# An antibody Fv against the phosphocarrier protein HPr

The binder covered a largely acidic face of HPr from Eubacteriales, made of two helices and their neighbouring loops, with a methionine and a histidine exposed beside the carboxylates. Structures and binding effects alike came from structure prediction, not from laboratory tests.

Target sequence: MVKQEIVVNNQSGLHARPANEFVKMAAHYPCKVTLAKGSKNYNGKSIVSVLSACVKCGSSIEIVCDGEQEEEALRDLVQAVKSGLGE

Starting design: VH: QVQLQQSGAELVKPGASVKLSCTPSGFTSSIPNLQWVKQRPEQGLEWIGRILISVSFPKYDPKFQGKATITADTSSNTAYLQLSSLTSEDTAVYYCASEEYPNKGGITIVYWGQGTTVTVSS VL: DIEMTQSPSSLGVSVGEKVTMSCKSSQNLLVSSTQKNLLAWYQQKPGQSPKLLIYWASTRESGVPDRFTGTGSGTDFTLTISSVKAEDLAVYYCQQYYLSPLTFGAGTKLELK

Co-folded model of the target and the binder:
Amino acid sequence: MVKQEIVVNNQSGLHARPANEFVKMAAHYPCKVTLAKGSKNYNGKSIVSVLSACVKCGSSIEIVCDGEQEEEALRDLVQAVKSGLGE
Amino acid sequence: QVQLQQSGAELVKPGASVKLSCTPSGFTSSIPNLQWVKQRPEQGLEWIGRILISVSFPKYDPKFQGKATITADTSSNTAYLQLSSLTSEDTAVYYCASEEYPNKGGITIVYWGQGTTVTVSS
Amino acid sequence: DIEMTQSPSSLGVSVGEKVTMSCKSSQNLLVSSTQKNLLAWYQQKPGQSPKLLIYWASTRESGVPDRFTGTGSGTDFTLTISSVKAEDLAVYYCQQYYLSPLTFGAGTKLELK
């Protein structure tokens, strides 16, 4: 299991298109992908779950990857968030 | 039946650029990740990079940054490899390749295209 | 980068002979949570594209004959052909898919004596 805390800085946060981009990317990896925000965990491969996390611009989240390709997945997902998820 | 259709052979001059294509077909779901592999004559396999087509997210071996550019067109389900500033060291067969997820542990190359021969000659 | 070292670079064999080839990685390829080694073996016959033989270090791809056996874990891996056939004359590559850049060994060429 690997994890990293990151601040979401794109204008929309994890809503609409950026949320869909995140979920589509996470689906490429065989490991579990979890978003941690506050005291709650969300399934990073479920658009409904990611949207329900209400991650806004400026929010801090933790990306957790557990299983095969966990390190590759974490590096790619962190890079995608840092790059603004297409925004 | 899963296939990766690659563009035809290229004969090019030093200093030029070339753009190779790879079009997957027969996949049961979304477009797979496409990887590019170089093989010089009588040599081993070198991973160039890959692209997550659905999100247009490329990644490269550092040895190929500046030489190779990997892009995708999601509307045509096609990935591209552009090679710039060609030299004789770029003469090789270029394979596109794809994994099969979730059955094979993610980024395991299961399917290989037929290869595209690029010949750089004076 | 994870370096992959294959040995020997070539092997001369007779049909029916048992052969063994080695692949060593510079880093551990075992995922502790799944107990899977992210190591693959490919066969490439002259003039052909590579073909997947083994993934997860020891799992045969569909259609691969039982004479091909992958073993090993962590950093040390072996491909064994229990009884070589003429059609097995090829170059064999190992590859790690633990972390990008994905890397191949230099190959082991299997030749007929």

Numbering is sequential along each chain. Binder residues are marked heavy or light, and the residues they contact belong to HPr. Each candidate was compared with the working design, the best so far.

## 1. Heavy p.Arg50Tyr and light p.Ser100Arg

Heavy Arg50 formed salt bridges with target Glu72 and Asp76, while light Ser100 hydrogen-bonded to Glu72 through backbone and side chain. With both swaps, binding dropped sharply, per the model.

The candidate could not be placed reliably on HPr. Tyrosine cannot form a salt bridge, and an arginine in the small serine's place probably could not compensate. The starting design stayed.

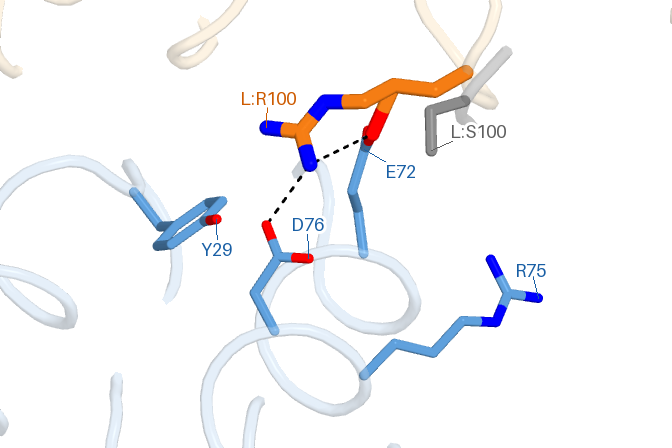
Light p.Ser100Arg near target Glu72, Arg75 and Asp76, with the old side chain gray, the new one orange and target residues blue. Each close-up shows one of several predicted models, with close polar atoms joined by dashes; the text goes by what most predictions agree on, which may be fewer bonds.

## 2. Light p.Trp56Gln and p.Leu99Ala

Light Trp56 lay against target Glu68 and hydrogen-bonded to it; light Leu99 rested on Glu71, Glu72 and Arg75. These swaps to smaller side chains greatly weakened predicted binding.

Light Gln56 kept the hydrogen bond without the packing, and light Ala99 only grazed Glu72. A new backbone hydrogen bond from heavy Ile31 to His28 did not make up the difference. Even charged target residues offer carbon stems to pack against, and uncovering them was the likely cost.

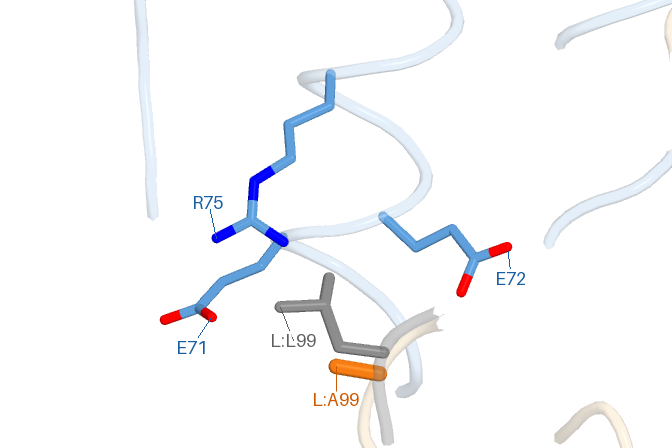
Light p.Leu99Ala beside target Glu71, Glu72 and Arg75.

## 3. Light p.Leu99Gly and p.Ser100Asp

Light Leu99 and Ser100 met target Glu72 together, one by packing and the other by hydrogen bonding. In this mutant, predicted binding was severely diminished.

No dependable binding geometry emerged. Glycine removed the leucine's packing surface, and aspartate brought negative charge toward a glutamate; either could have been responsible.

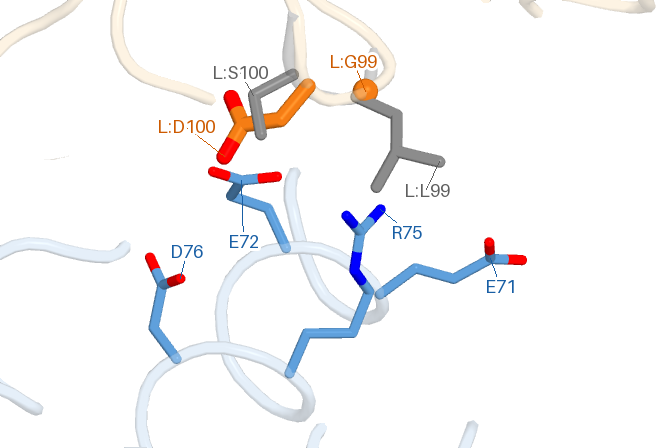
Light p.Leu99Gly and p.Ser100Asp, laid onto the earlier design's pose, with target Glu71, Glu72, Arg75 and Asp76.

## 4. Heavy p.Leu52Lys and p.Ile107Gln

Heavy Leu52 nestled against target Met25 and His28, and heavy Ile107 against Gln69. In our computational screen, these swaps were predicted to weaken binding greatly.

The model found no convincing complex. Both swaps put polar groups where hydrocarbon had met the target, plausibly making those positions costly to bury.

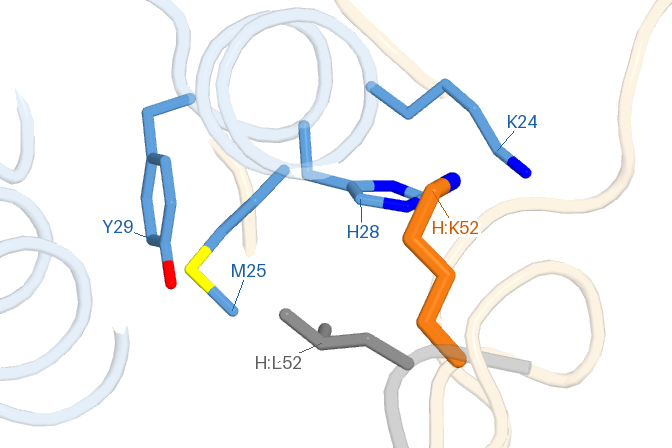
Heavy p.Leu52Lys, laid onto the earlier design's pose, with target Lys24, Met25, His28 and Tyr29.

## 5. Heavy p.Leu52Thr and light p.Tyr98His

Heavy Leu52 covered target Met25 and His28, whereas light Tyr98 only brushed Gln69 and Glu71. Introduced into this binder, the pair was a major setback for predicted binding.

The docking was again uncertain. Shorter, more polar threonine probably covered the patch poorly, although the histidine's share could not be separated.

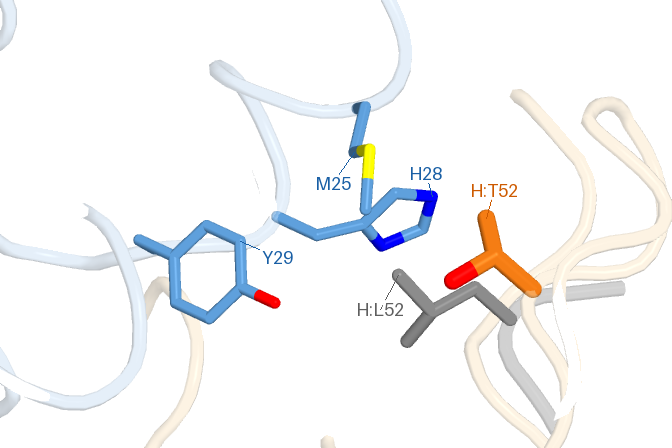
Heavy p.Leu52Thr near target Met25, His28 and Tyr29.

## 6. Heavy p.Lys59His and light p.Leu38Arg

Heavy Lys59 was salt-bridged to target Glu72 and Asp76, and light Leu38 leaned on Glu68. When these swaps were tried, modelled binding fell steeply.

No trustworthy arrangement was found. Histidine is shorter than lysine and mostly neutral, so it was unlikely to sustain the salt bridges. Arginine near Glu68 looked complementary in charge, but may have fitted the leucine's space badly.

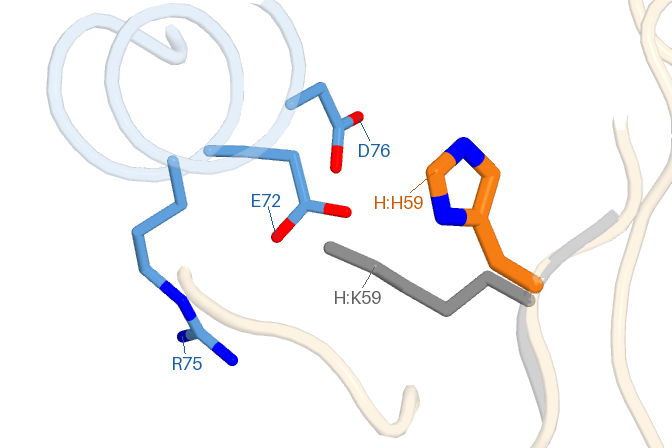
Heavy p.Lys59His, laid onto the earlier design's pose, with target Glu72, Arg75 and Asp76.

## 7. Heavy p.Ser54Asp and p.Val55Ile

Heavy Ser54 hydrogen-bonded to target His28 and made a backbone hydrogen bond with Lys24; heavy Val55 touched Lys24 and Met25. These adjacent CDR-H2 swaps strengthened predicted binding.

Heavy Asp54 lost the bond to Lys24, but both hydrogen-bonded to His28 and packed against it. Heavy Ile55 kept the valine's partners. A carboxylate may suit this less acidic edge of the site, and the larger isoleucine may fit more snugly. Both were carried into the new working design.

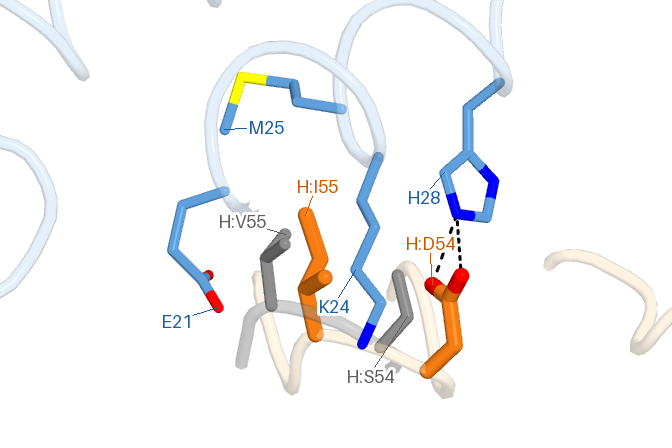
Heavy p.Ser54Asp and p.Val55Ile with target Glu21, Lys24, Met25 and His28.

## 8. Heavy p.Tyr101Phe and light p.Tyr98Lys

In the updated working design, heavy Tyr101 lay on target His28, and light Tyr98 packed against and hydrogen-bonded to Glu71. The mutant's predicted binding was essentially preserved.

Heavy Phe101 shifted to Pro30, light Lys98 formed a salt bridge with Glu71, and heavy Asn33 lost its hydrogen bond to His28. Gains and losses apparently balanced, and neither swap was kept.

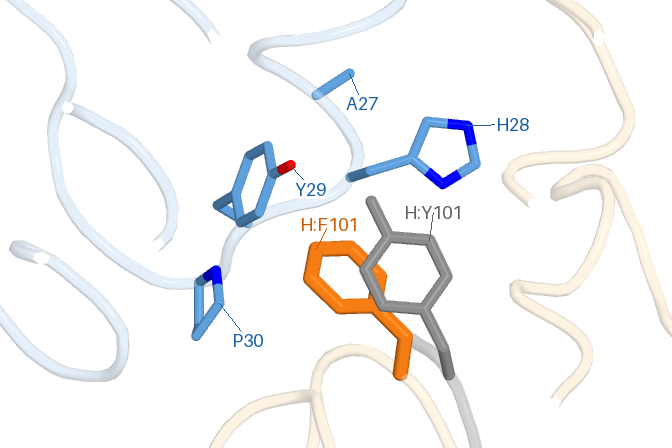
Heavy p.Tyr101Phe with target Ala27, His28, Tyr29 and Pro30.

## 9. Heavy p.Leu52Phe and light p.Tyr97His

Heavy Leu52 now rested on target His28 alone, and light Tyr97 scarcely reached Gln69. The screen predicted that these swaps would strengthen binding.

Heavy Phe52 spanned His28 and Tyr29, and light His97 made a backbone hydrogen bond with Gln69. Contacts were lost between heavy Tyr101 and His28, light Thr34 and Gly67, and light Tyr98 and Glu71. A broader nonpolar ring plausibly suited the target's aromatic pair, though the histidine may also have helped. This candidate became the working design.

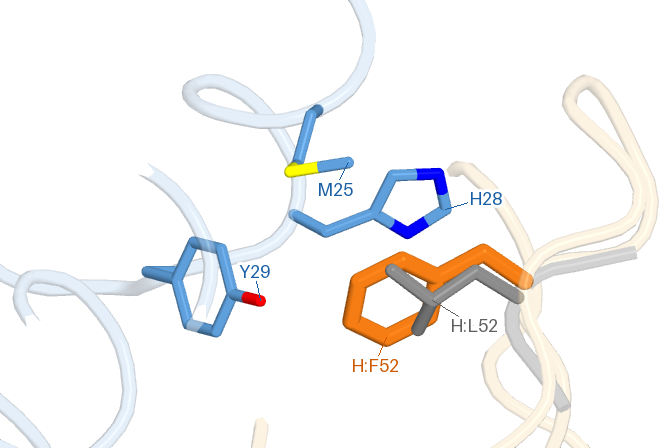
Heavy p.Leu52Phe near target Met25, His28 and Tyr29.

## 10. Heavy p.Phe52Leu and p.Lys104Gly

Heavy Phe52 lay across target His28 and Tyr29; heavy Lys104 had no persistent partner. Together, the swaps were a large setback for modelled binding.

Heavy Leu52 reached only His28, and heavy Gly104 made no lasting contact. Losing Tyr29 may have mattered, but leucine had served in earlier designs. Glycine could also have loosened CDR-H3, and it removed a positive charge from a binder facing an acidic surface.

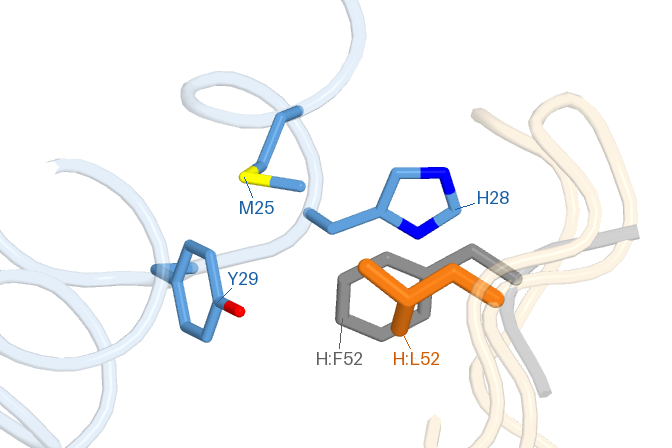
Heavy p.Phe52Leu beside target Met25, His28 and Tyr29.

## 11. Heavy p.Tyr101His and p.Thr108Ile

Heavy Tyr101 now just skimmed target Ala27, and heavy Thr108 had no stable contact. With these swaps, binding held about steady, per the model.

Neither new side chain engaged HPr consistently, and heavy Asp54 stopped packing against His28. These peripheral positions seemed tolerant of change. The working design was retained.

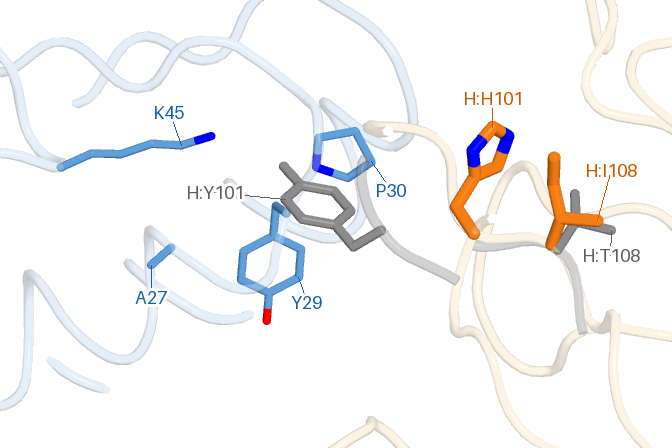
Heavy p.Tyr101His and p.Thr108Ile with target Ala27, Tyr29, Pro30 and Lys45.

## 12. Heavy p.Phe52Trp and light p.Ser33Thr

Heavy Phe52 contacted target His28 and Tyr29, and light Ser33 hydrogen-bonded to Asp66. These enlarging swaps weakened predicted binding.

Heavy Trp52 kept both partners, and light Thr33 added packing to its hydrogen bond. Light Lys36 gained contact with Glu68 and light Tyr98 a hydrogen bond to Glu71, while heavy Asp54 lost its packing on His28. The contacts did not readily explain the decline, though the bulkier indole may have crowded its neighbours.

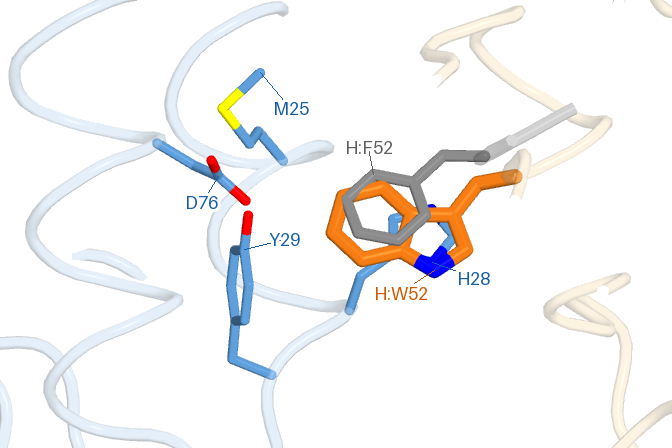
Heavy p.Phe52Trp with target Met25, His28, Tyr29 and Asp76.

## 13. Heavy p.Asp54Ser and p.Lys59Glu

Heavy Asp54 held target His28 by hydrogen bonding and packing, and heavy Lys59 paired with Glu72 and Asp76. Predicted binding of this mutant was greatly diminished.

Its position on HPr was unresolved. Serine had been workable in the starting design, so suspicion fell on the charge reversal, which would set a carboxylate against the target's own.

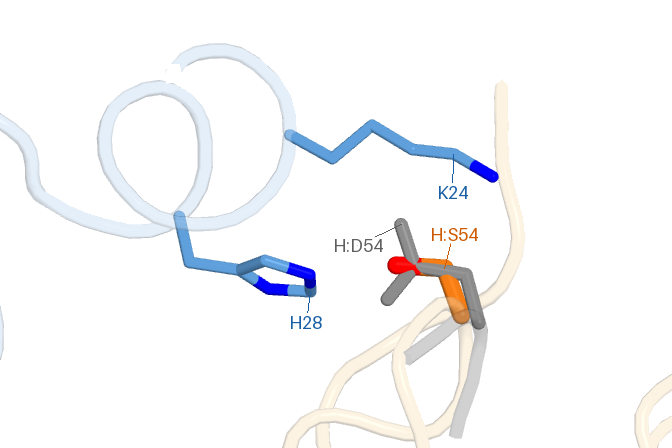
Heavy p.Asp54Ser, laid onto the earlier design's pose, with target Lys24 and His28.

## 14. Heavy p.Phe52Gln and p.Lys59Asn

Heavy Phe52 covered target His28 and Tyr29, while heavy Lys59 countered the charges of Glu72 and Asp76. In the computational screen, these swaps were predicted to weaken binding drastically.

No credible complex resulted. Neutral amides probably replaced neither the ring's nonpolar surface nor the lysine's charge.

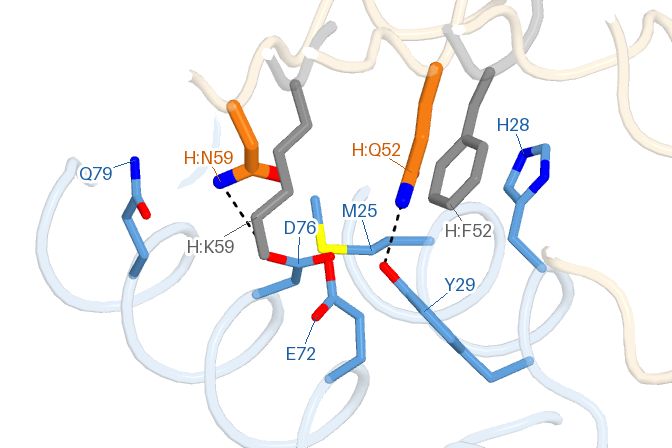
Heavy p.Phe52Gln and p.Lys59Asn with target Met25, His28, Tyr29, Glu72 and Asp76.

## 15. Heavy p.Asn33Tyr and light p.Leu99Ile

Heavy Asn33 by now only grazed target His28, and light Leu99 still rested on Glu71, Glu72 and Arg75. Introduced together, the swaps were a setback for predicted binding.

Heavy Tyr33 found no steady partner, and light Ile99 kept Glu71 and Arg75 but lost Glu72. Heavy Ile55 gained contact with His28, and light Tyr98 a hydrogen bond to Glu71. Isoleucine branches closer to the backbone and may have fitted less well, although the tyrosine could also have been at fault.

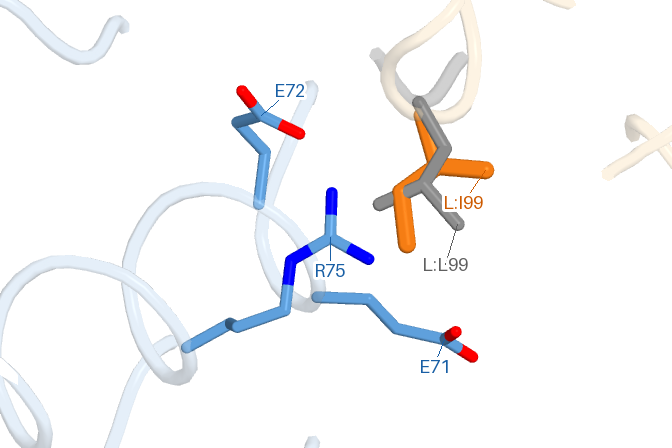
Light p.Leu99Ile beside target Glu71, Glu72 and Arg75.

## What HPr asked of a binder

Candidate 9 was the best overall, carrying heavy p.Leu52Phe, p.Ser54Asp and p.Val55Ile with light p.Tyr97His. Its interface was modelled confidently, and its predicted binding far exceeded that of the starting design.

Final design: VH: QVQLQQSGAELVKPGASVKLSCTPSGFTSSIPNLQWVKQRPEQGLEWIGRIFIDISFPKYDPKFQGKATITADTSSNTAYLQLSSLTSEDTAVYYCASEEYPNKGGITIVYWGQGTTVTVSS VL: DIEMTQSPSSLGVSVGEKVTMSCKSSQNLLVSSTQKNLLAWYQQKPGQSPKLLIYWASTRESGVPDRFTGTGSGTDFTLTISSVKAEDLAVYYCQQHYLSPLTFGAGTKLELK

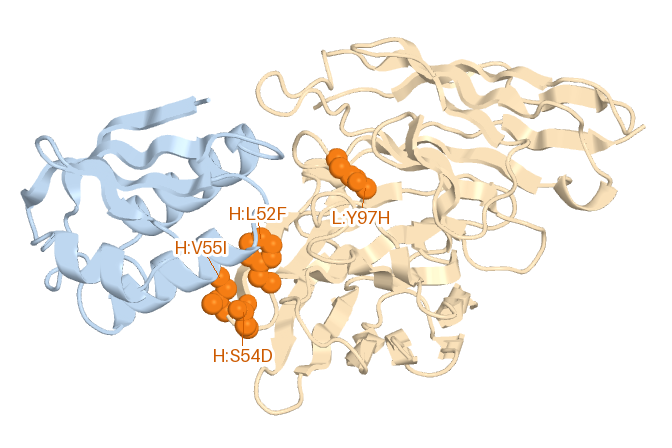
The final complex, with HPr pale blue, the binder pale orange and side chains that differ from the start as orange spheres.

Because swaps came in pairs, individual preferences remain inferences. The predictions favored long cationic side chains at heavy 50 and 59, facing target Glu72 and Asp76, and a small hydrogen-bonding serine at light 100. Along the target stretch from Lys24 to Tyr29, they favored phenylalanine at heavy 52, aspartate at heavy 54 and isoleucine at heavy 55.

Nonpolar packing supported the rest: heavy Phe57 on Met25 and Asp76, heavy Ile107 on Pro30 and Gln69, light Val31, Leu38 and Trp56 around Glu68, and light Leu99 across Glu71, Glu72 and Arg75. Light Ser33 and His97 added hydrogen bonds to Asp66 and Gln69.

The predictions disfavored removing or reversing the positive charges, adding acid beside Glu72, placing polar or oversized side chains at heavy 52, and shrinking or reshaping light Leu99.